# Shaping a minibinder for a metal-dependent transcriptional regulator

The target is a metal-dependent transcriptional regulator from a Thermoproteota archaeon.

Target sequence: MITRAMEDYLETIYWLSKEKGSAKVSDISQTMGVRLPSVSEMMKRLKDKGLVEYEPYGEVTLTEKGREVAMRIAARHELLASFFMALGVEKKIALEDACKVEHDLHPDTLKRLRTFIKFVAERSMFSKFSEYVSEEEEG

Starting binder sequence: MPLSPYQQIAYERAQARRNAREGKGEGRGIGPENAEDRKAYLERMAKLLKDFLDGLPEDPESEEDRERYSEVLEKHPLLRNQ

Here is the predicted structure of the unmutated complex.
């Protein structure tokens, strides 16, 4: 079972390891605002699940499975945040709201949401939505 | 020392998580206050979302499409926004 905390760590490792292929435990600690012992404990748990490779005092590398999971988490967040911004939500708030809902949506709900957003975008309905919002605010 | 673009993304996401847990919705949650600028914002964001979706494969479980997912994710405006 992959917990919410595990997902947050995996996404952080995904971005921090993009440039050099690995992430330092200290960088994870600083980025997430979590103490080094807690980060090290989580790395052991992720290693036990086959999601990272990790040695004490070394760097952390995502396994193939871990990278797949982390990439899907990052893409899910990007989809939700981008959708909220397309509704007119300011970027900072859209990012925060994506974080609030991304772990709580059922996978089938998210799949249908993605399909619906694609359908709306393909039919240029966001332009009509923009006009509708303007008319509503004039009242 | 300046953060790399990827470190900036990681930091921004971590801050969003912390802010979401605190439950504070500070400031204006909707884009520009000016109606003309807000309409332009909505149109620009819709275009960027469409470009993101057009690049995504229909089935995220497809092994053939995993590399395309990574490329689309890296090119999306949130990631390219410094």
């Amino acid at each position: 079972m992959i917990t919410r905390a595990m997902e947050d760590y995996l996404e952080t490792i995904y971005w921090l390891s993009k440039e050099k292929g690995s992430a330092k435990v200290s960088d994870i600690s600083q980025t997430m605002g979590v103490r080094l012992p807690s980060v090290s404990e989580m790395m052991k748990r992720l290693k036990d699940k086959g999601l990272v490779e990790y040695e004490p005092y070394g760097e952390v590398t995502l396994t193939e499975k871990g990278r797949e999971v982390a990439m899907r988490i990052a893409a899910r967040h990007e989809l939700l945040a981008s959708f909220f911004m397309a509704l007119g939500v300011e970027k900072k708030i859209a990012l925060e709201d994506a974080c609030k809902v991304e772990h709580d949506l059922h996978p089938d709900t998210l799949k249908r949401l993605r399909t619906f957003i694609k359908f709306v975008a393909e039919r240029s309905m966001f332009s009509k939505f923009s006009e509708y919002v303007s008319e509503e605010e004039e009242g | 020392m300046p953060l790399s673009p990827y470190q900036q993304i990681a930091y921004e996401r971590a801050q969003a998580r912390r802010n979401a847990r605190e439950g504070k919705g500070e400031g204006r949650g909707i884009g520009p206050e000016n109606a003309e600028d807000r309409k332009a914002y909505l149109e620009r964001m819709a275009k960027l979302l469409k470009d993101f979706l057009d690049g995504l494969p229909e089935d995220p479980e497809s092994e053939e499409d995993r590399e395309r997912y990574s490329e689309v994710l890296e090119k999306h405006p949130l990631l390219r926004n410094q």

Every structure and binding effect described here is a computed prediction, not a measurement.

## Helix 2 and the loop that follows

Q: In round 1, binder R38 on helix 2 forms a salt bridge with target E137. Which way does predicted affinity move with R38→K?

A: Downward, so the starting binder remains the parent sequence. The variant cannot be placed reliably on the target. Lysine keeps the positive charge, which suggests that arginine's longer reach or its broad, hydrogen-bonding tip matters here.

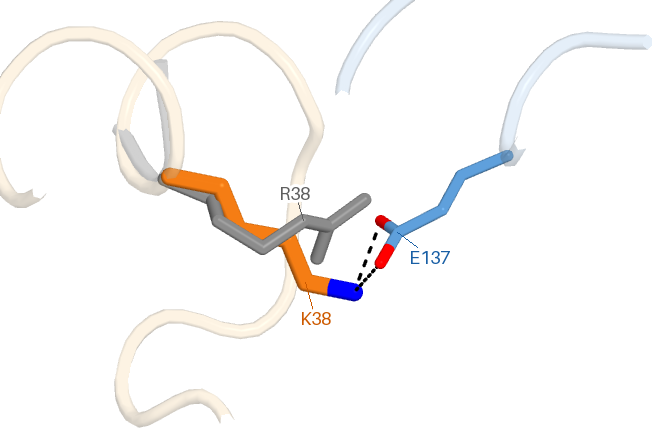
R38→K beside target E137, with the old side chain in gray, the new one in orange and the target in blue. Here and below, any dashes link polar atoms that lie close in one sampled model; a bond that most other predictions lack is treated as absent in the text.

Q: Round 2 concerns binder P60, a loop residue with no stable hold on the target. Does the P60→I variant gain or lose affinity?

A: It is predicted to gain, and it becomes the parent sequence. I60 rests against target E68, M71 and R72, and its backbone hydrogen-bonds to R72. Isoleucine probably helps by covering the methionine and the nonpolar stems of the charged residues, although releasing proline's backbone constraint may also contribute.

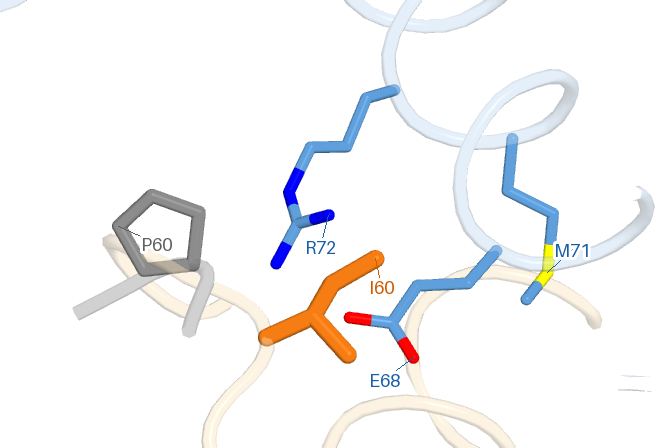
P60→I with target E68, M71 and R72.

## Around target W15

Q: Round 3 combines E12→N on helix 1, D37→S on helix 2 and P77→S on helix 3. None of the old residues touches the target consistently. Is this variant a weaker or stronger partner?

A: Stronger, by prediction, and all three substitutions enter the parent sequence. S77 now lies against target W15, while N12 and S37 make no lasting contact. Elsewhere, binder S70 gains a hydrogen bond to target Y14, and binder R17 loses one to target T12. Removing proline may let helix 3 settle better, but the binder also sheds negative charge, and no substitution can be credited alone.

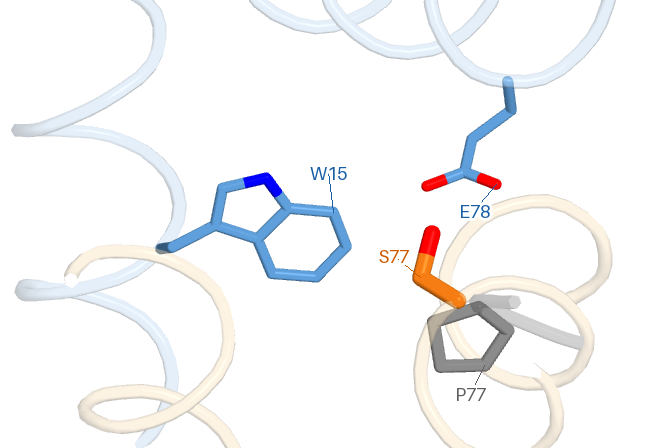
P77→S with target W15 and E78.

Q: Binder I9, on helix 1, also leans on target W15. If the I9→V variant of round 4 were built, would it beat the parent sequence at binding?

A: Probably not; it is predicted to fall short, so I9 stays. V9 still meets W15, but valine is a carbon smaller and may cover the broad indole ring less well.

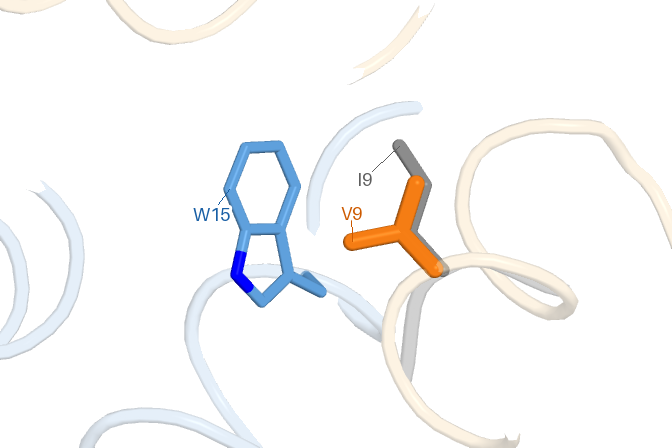
I9→V with target W15.

## Along helices 1 and 2

Q: On helix 2, binder L42 sits against target S130 and V133. Does L42→A, in round 5, make this a better binder?

A: Yes, it is predicted to, and A42 joins the parent sequence. Alanine only grazes target M85, A86, G88 and S130, while neighboring binder Y41 gains contact with target M85. Leucine's particular shape may hinder the seating of the helix, though the contacts do not establish the cause.

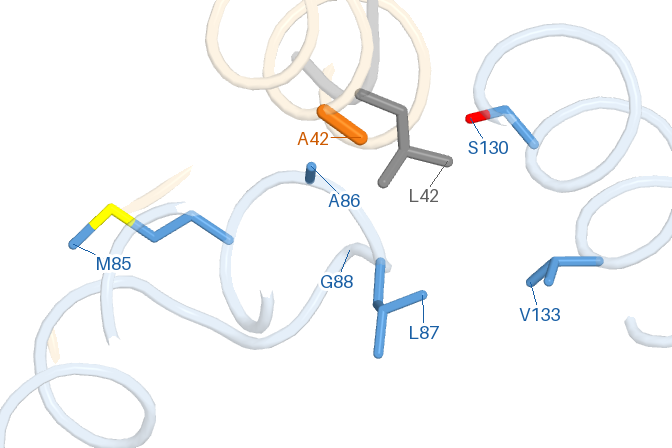
L42→A with target M85, A86, L87, G88, S130 and V133.

Q: Round 6 brings A14→N on helix 1, with A46→L and K50→M on helix 2. The old residues touch target T31, F126 and A121, respectively. Would this set be worth keeping?

A: No, predicted binding declines, and the set is dropped. N14 adds a hydrogen bond to target T12 and contact with M32, L46 reaches target A86, and M50 reaches target K118. Binder L49, however, loses target F126. The larger residue at 46 may disturb existing packing, but the effects cannot be separated.

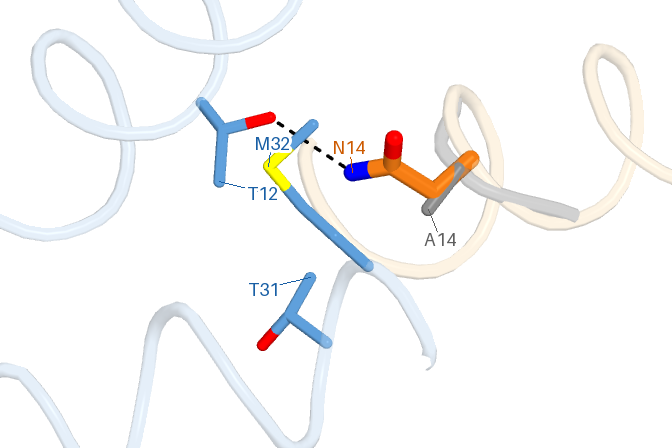
A14→N with target T12, T31 and M32.

Q: Binder N19, on helix 1, rests against target E96. Where does affinity go with N19→Q in round 7?

A: Essentially nowhere in the prediction, so the parent sequence keeps N19. Q19 touches the same glutamate. Both side chains end in a neutral amide, and the extra length seems to matter little.

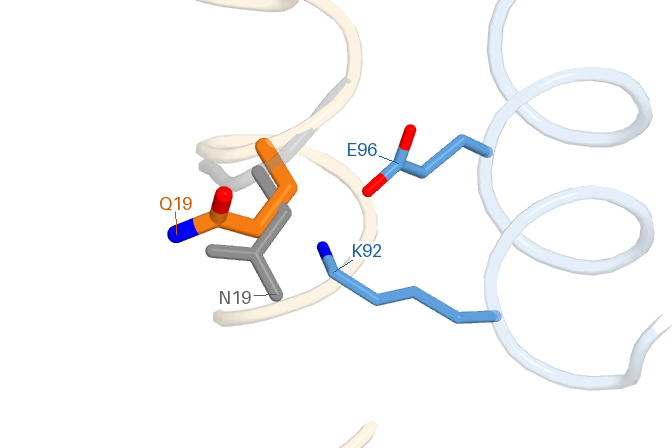
N19→Q with target K92 and E96.

## Charged residues on helix 1 and the loop

Q: Binder R17, on helix 1, forms salt bridges with target D8 and E11. Does round 8's R17→E variant gain or lose affinity against the parent sequence?

A: It loses a great deal of predicted affinity and is set aside. E17 finds no stable partner, the binder shifts position, and binder I9 loses target W15 while binder Y6 loses target K18 and E19. A negative charge facing this acidic patch probably turns attraction into repulsion, with effects that spread along the helix.

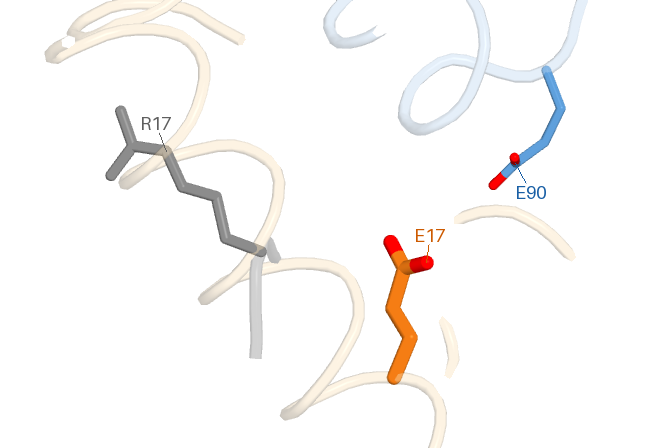
R17→E with target E90, the earlier binder overlaid on the variant's pose.

Q: In the loop after helix 2, binder E58 forms a salt bridge with target K118. Is the E58→K variant of round 9 a weaker or stronger partner?

A: Weaker, the prediction suggests, so E58 remains. K58 has no consistent contact with the target. The likely cost is the lost salt bridge, perhaps compounded by repulsion between the lysines.

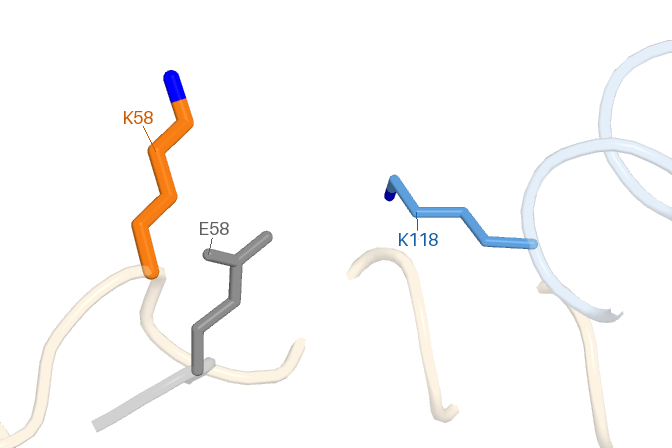
E58→K with target K118.

## Around target M85 and A86

Q: Round 10 returns to binder A42 on helix 2, which lightly brushes target M85, A86, G88 and S130. If built, would the A42→I variant outdo the parent sequence?

A: Probably not; their computed binding is about even, and A42 stays. I42 fits against target A86, L87, G88, F129, S130 and V133, but binder L49 loses target F126, which may offset the added packing. Since isoleucine matches alanine, size alone cannot explain the earlier result with leucine.

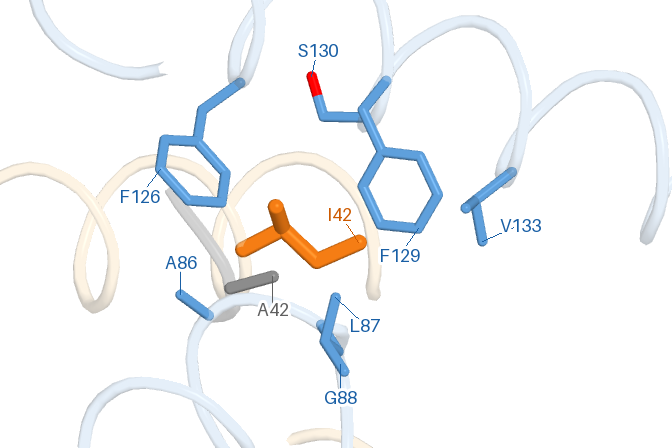
A42→I with target A86, L87, G88, F126, F129, S130 and V133.

Q: On helix 2, binder M45 touches target M85 and binder A46 touches target F126. On helix 3, binder R80 lies against target M85 and forms a salt bridge with E78. Do M45→L, A46→K and R80→E make a better binder in round 11?

A: No, a far worse one by prediction, and none is kept. No dependable binding arrangement emerges. Plausibly, K46 brings charge onto a hydrophobic surface and E80 repels target E78, but each substitution's share is unknown.

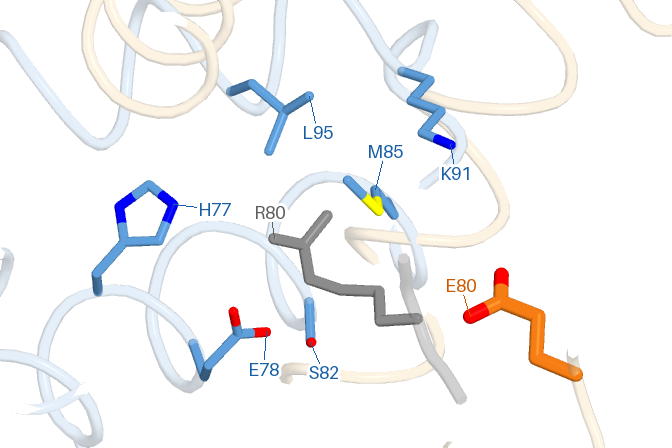
R80→E overlaid on the earlier design's pose, with target H77, E78, S82, M85, K91 and L95.

## Helix 3 and its neighbors

Q: Round 12 combines K50→Y on helix 2, I60→D in the loop and H76→T on helix 3. K50 touches target A121, I60 touches target E68 and R72, and H76 hydrogen-bonds to target E78 and S82. Would these substitutions be worth adopting?

A: No, modelled binding falls sharply, and the parent sequence stands. Y50 contacts target A121 and E122, and D60 forms a salt bridge with target R72, but T76 scarcely reaches target E78. The new charge pair apparently cannot repay the combined loss of isoleucine's packing and histidine's hydrogen bonds.

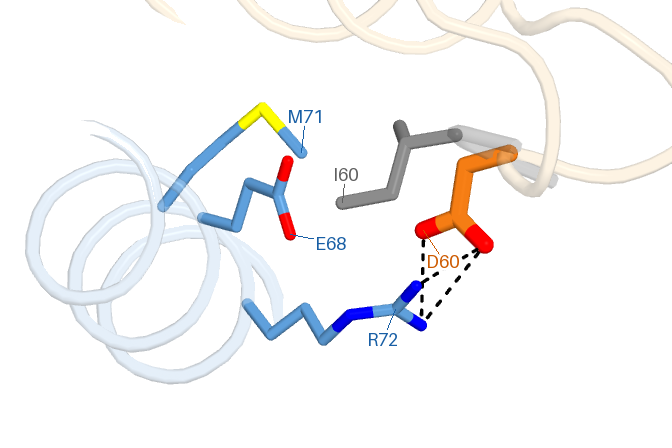
I60→D with target E68, M71 and R72.

Q: Binder L73, on helix 3, nestles among target Y14, W15, M71, A74 and A75. Binder R17 pairs with target D8 and E11, and binder K50 meets target A121. Which way does affinity move with R17→Y, K50→Y and L73→F in round 13?

A: Steeply downward in the prediction, so all three are discarded. The variant's position on the target is uncertain. Tyrosine cannot replace the salt bridges of R17, and phenylalanine may crowd the leucine's pocket, though neither effect is isolated here.

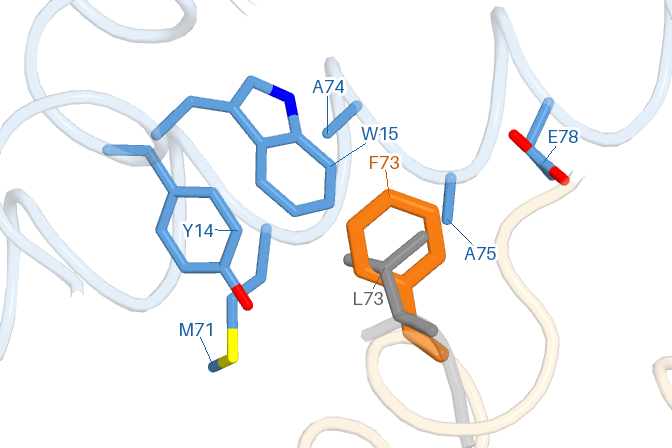
L73→F with target Y14, W15, M71, A74, A75 and E78.

Q: Round 14 alters helix 1 with Y6→F, A10→L and A20→I. Y6 contacts target W15, K18 and E19, A10 contacts target L16, and A20 contacts target E96 and K100. Is affinity gained or lost?

A: A large loss is predicted, and the parent sequence is unchanged. F6 no longer touches target K18, L10 spreads across target W15, L16 and T31, and I20 meets target C99 and K100. Binder R13 loses its salt bridge to target E102, and binder A14 and N19 lose their packing. Bulkier replacements for the alanines may wedge the helix away, although the missing tyrosine hydroxyl could also count.

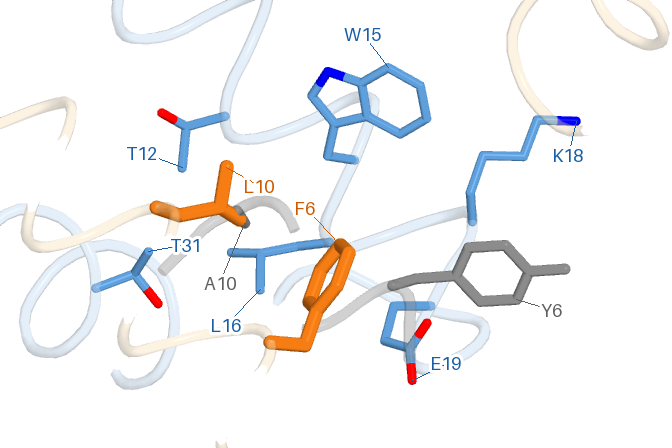
A10→L and Y6→F with target T12, W15, L16, K18, E19 and T31.

Q: Round 15 changes only binder L73, in the pocket lined by target Y14, W15, M71, A74 and A75. Is the L73→R variant a weaker or stronger partner?

A: Much weaker, according to the prediction, so leucine stays. The modelled complex is too uncertain to show new contacts. Arginine is long and charged, and burying it in a largely nonpolar pocket is probably costly.

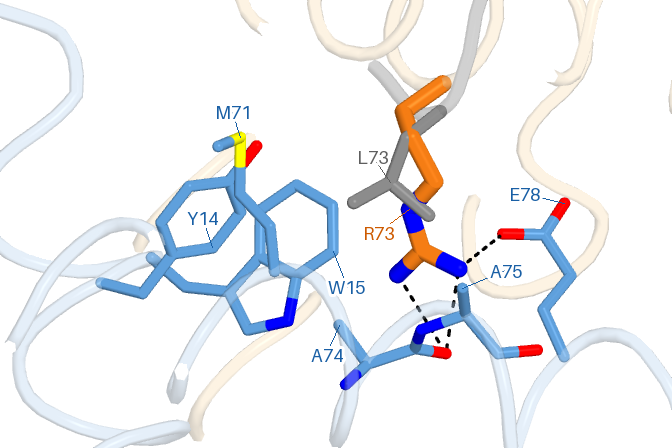
L73→R with target Y14, W15, M71, A74, A75 and E78.

## Around target E78

Q: Round 16 introduces S4→L in the opening loop, I9→F on helix 1 and H76→K on helix 3. S4 skims target E19, I9 rests on target W15, and H76 hydrogen-bonds to target E78 and S82. Would this variant, once built, beat the parent sequence?

A: Probably not; it is expected to fall far short and is not retained. It has no well-defined placement on the target. Flexible lysine may fail to reproduce histidine's hydrogen-bond geometry, and phenylalanine may fit poorly against W15, but the cause remains unresolved.

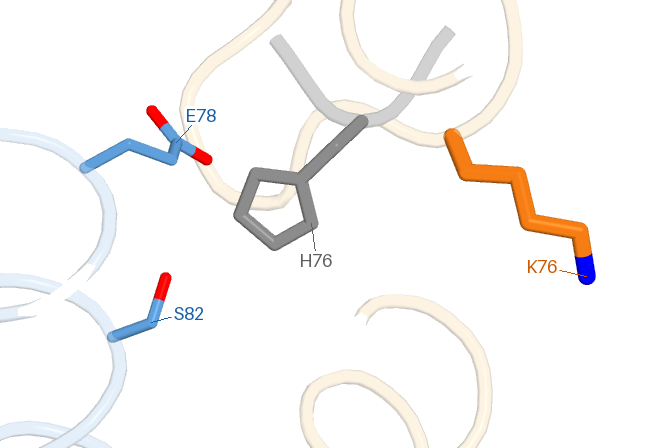
H76→K with target E78 and S82.

Q: Binder R13, on helix 1, forms salt bridges with target E11 and E102 and a hydrogen bond with H77. Binder M45 and R80 both touch target M85, and R80 pairs with target E78. Do R13→Y, M45→L and R80→L make a better binder in round 17?

A: No, the predicted binder is much worse, and the set is left behind. Y13 lies against target H77, E78 and L95 and hydrogen-bonds to E78. L45 and L80 both contact target S82 and M85, with L45 also reaching A86. This packing probably cannot compensate for the lost salt bridges, though no single substitution can be blamed.

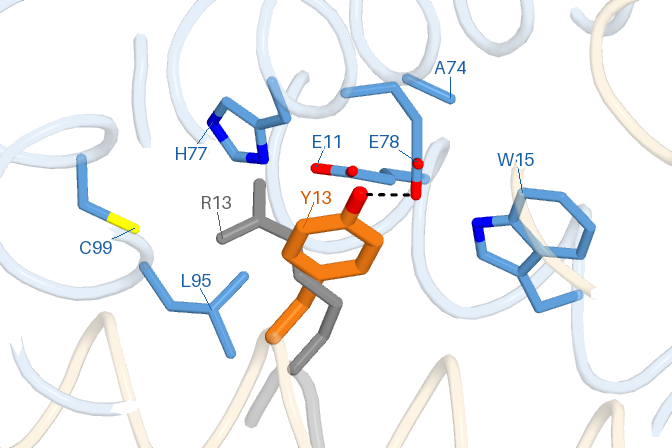
R13→Y with target E11, W15, A74, H77, E78, L95 and C99.

## The whole interface

The best design is the parent sequence from round 5, carrying E12→N, D37→S, L42→A, P60→I and P77→S. It is predicted to bind far better than the starting binder, and its interface is modelled with confidence.

Final binder sequence: MPLSPYQQIAYNRAQARRNAREGKGEGRGIGPENAESRKAYAERMAKLLKDFLDGLPEDIESEEDRERYSEVLEKHSLLRNQ

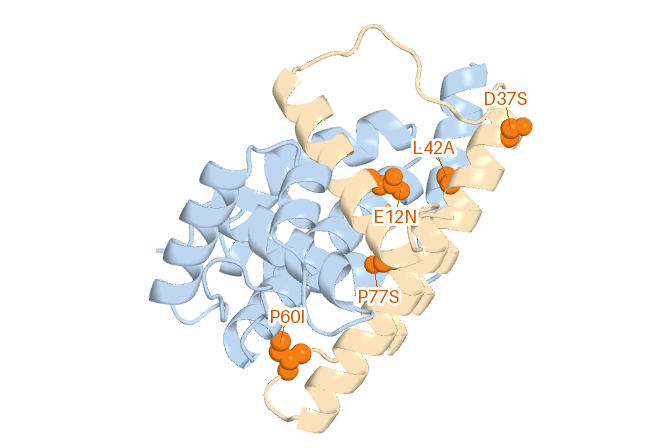
The final complex, with the target in pale blue, the binder in pale orange and the side chains that differ from the start as orange spheres.

The predictions favor a binder that complements this target's charges: arginine at 17 for target D8 and E11, arginine rather than lysine at 38 for target E137, and glutamate at 58 for target K118. They also support keeping binder R13, H76 and R80 against the target's glutamates, although that evidence comes only from combined substitutions.

For nonpolar packing, they favor isoleucine at 9 against target W15, isoleucine at 60 against target E68 and R72, and leucine at 73 in the pocket beside target Y14 and W15. Alanine or isoleucine serves at binder position 42, and serine at 77 is favored in the company of binder N12 and S37.

The predictions argue against reversing paired charges or putting a charge at binder position 73 and, less certainly, against enlarging the binder's alanines at 10, 14, 20 and 46. Added contacts appear to be worth little when they come at the expense of existing packing and salt bridges.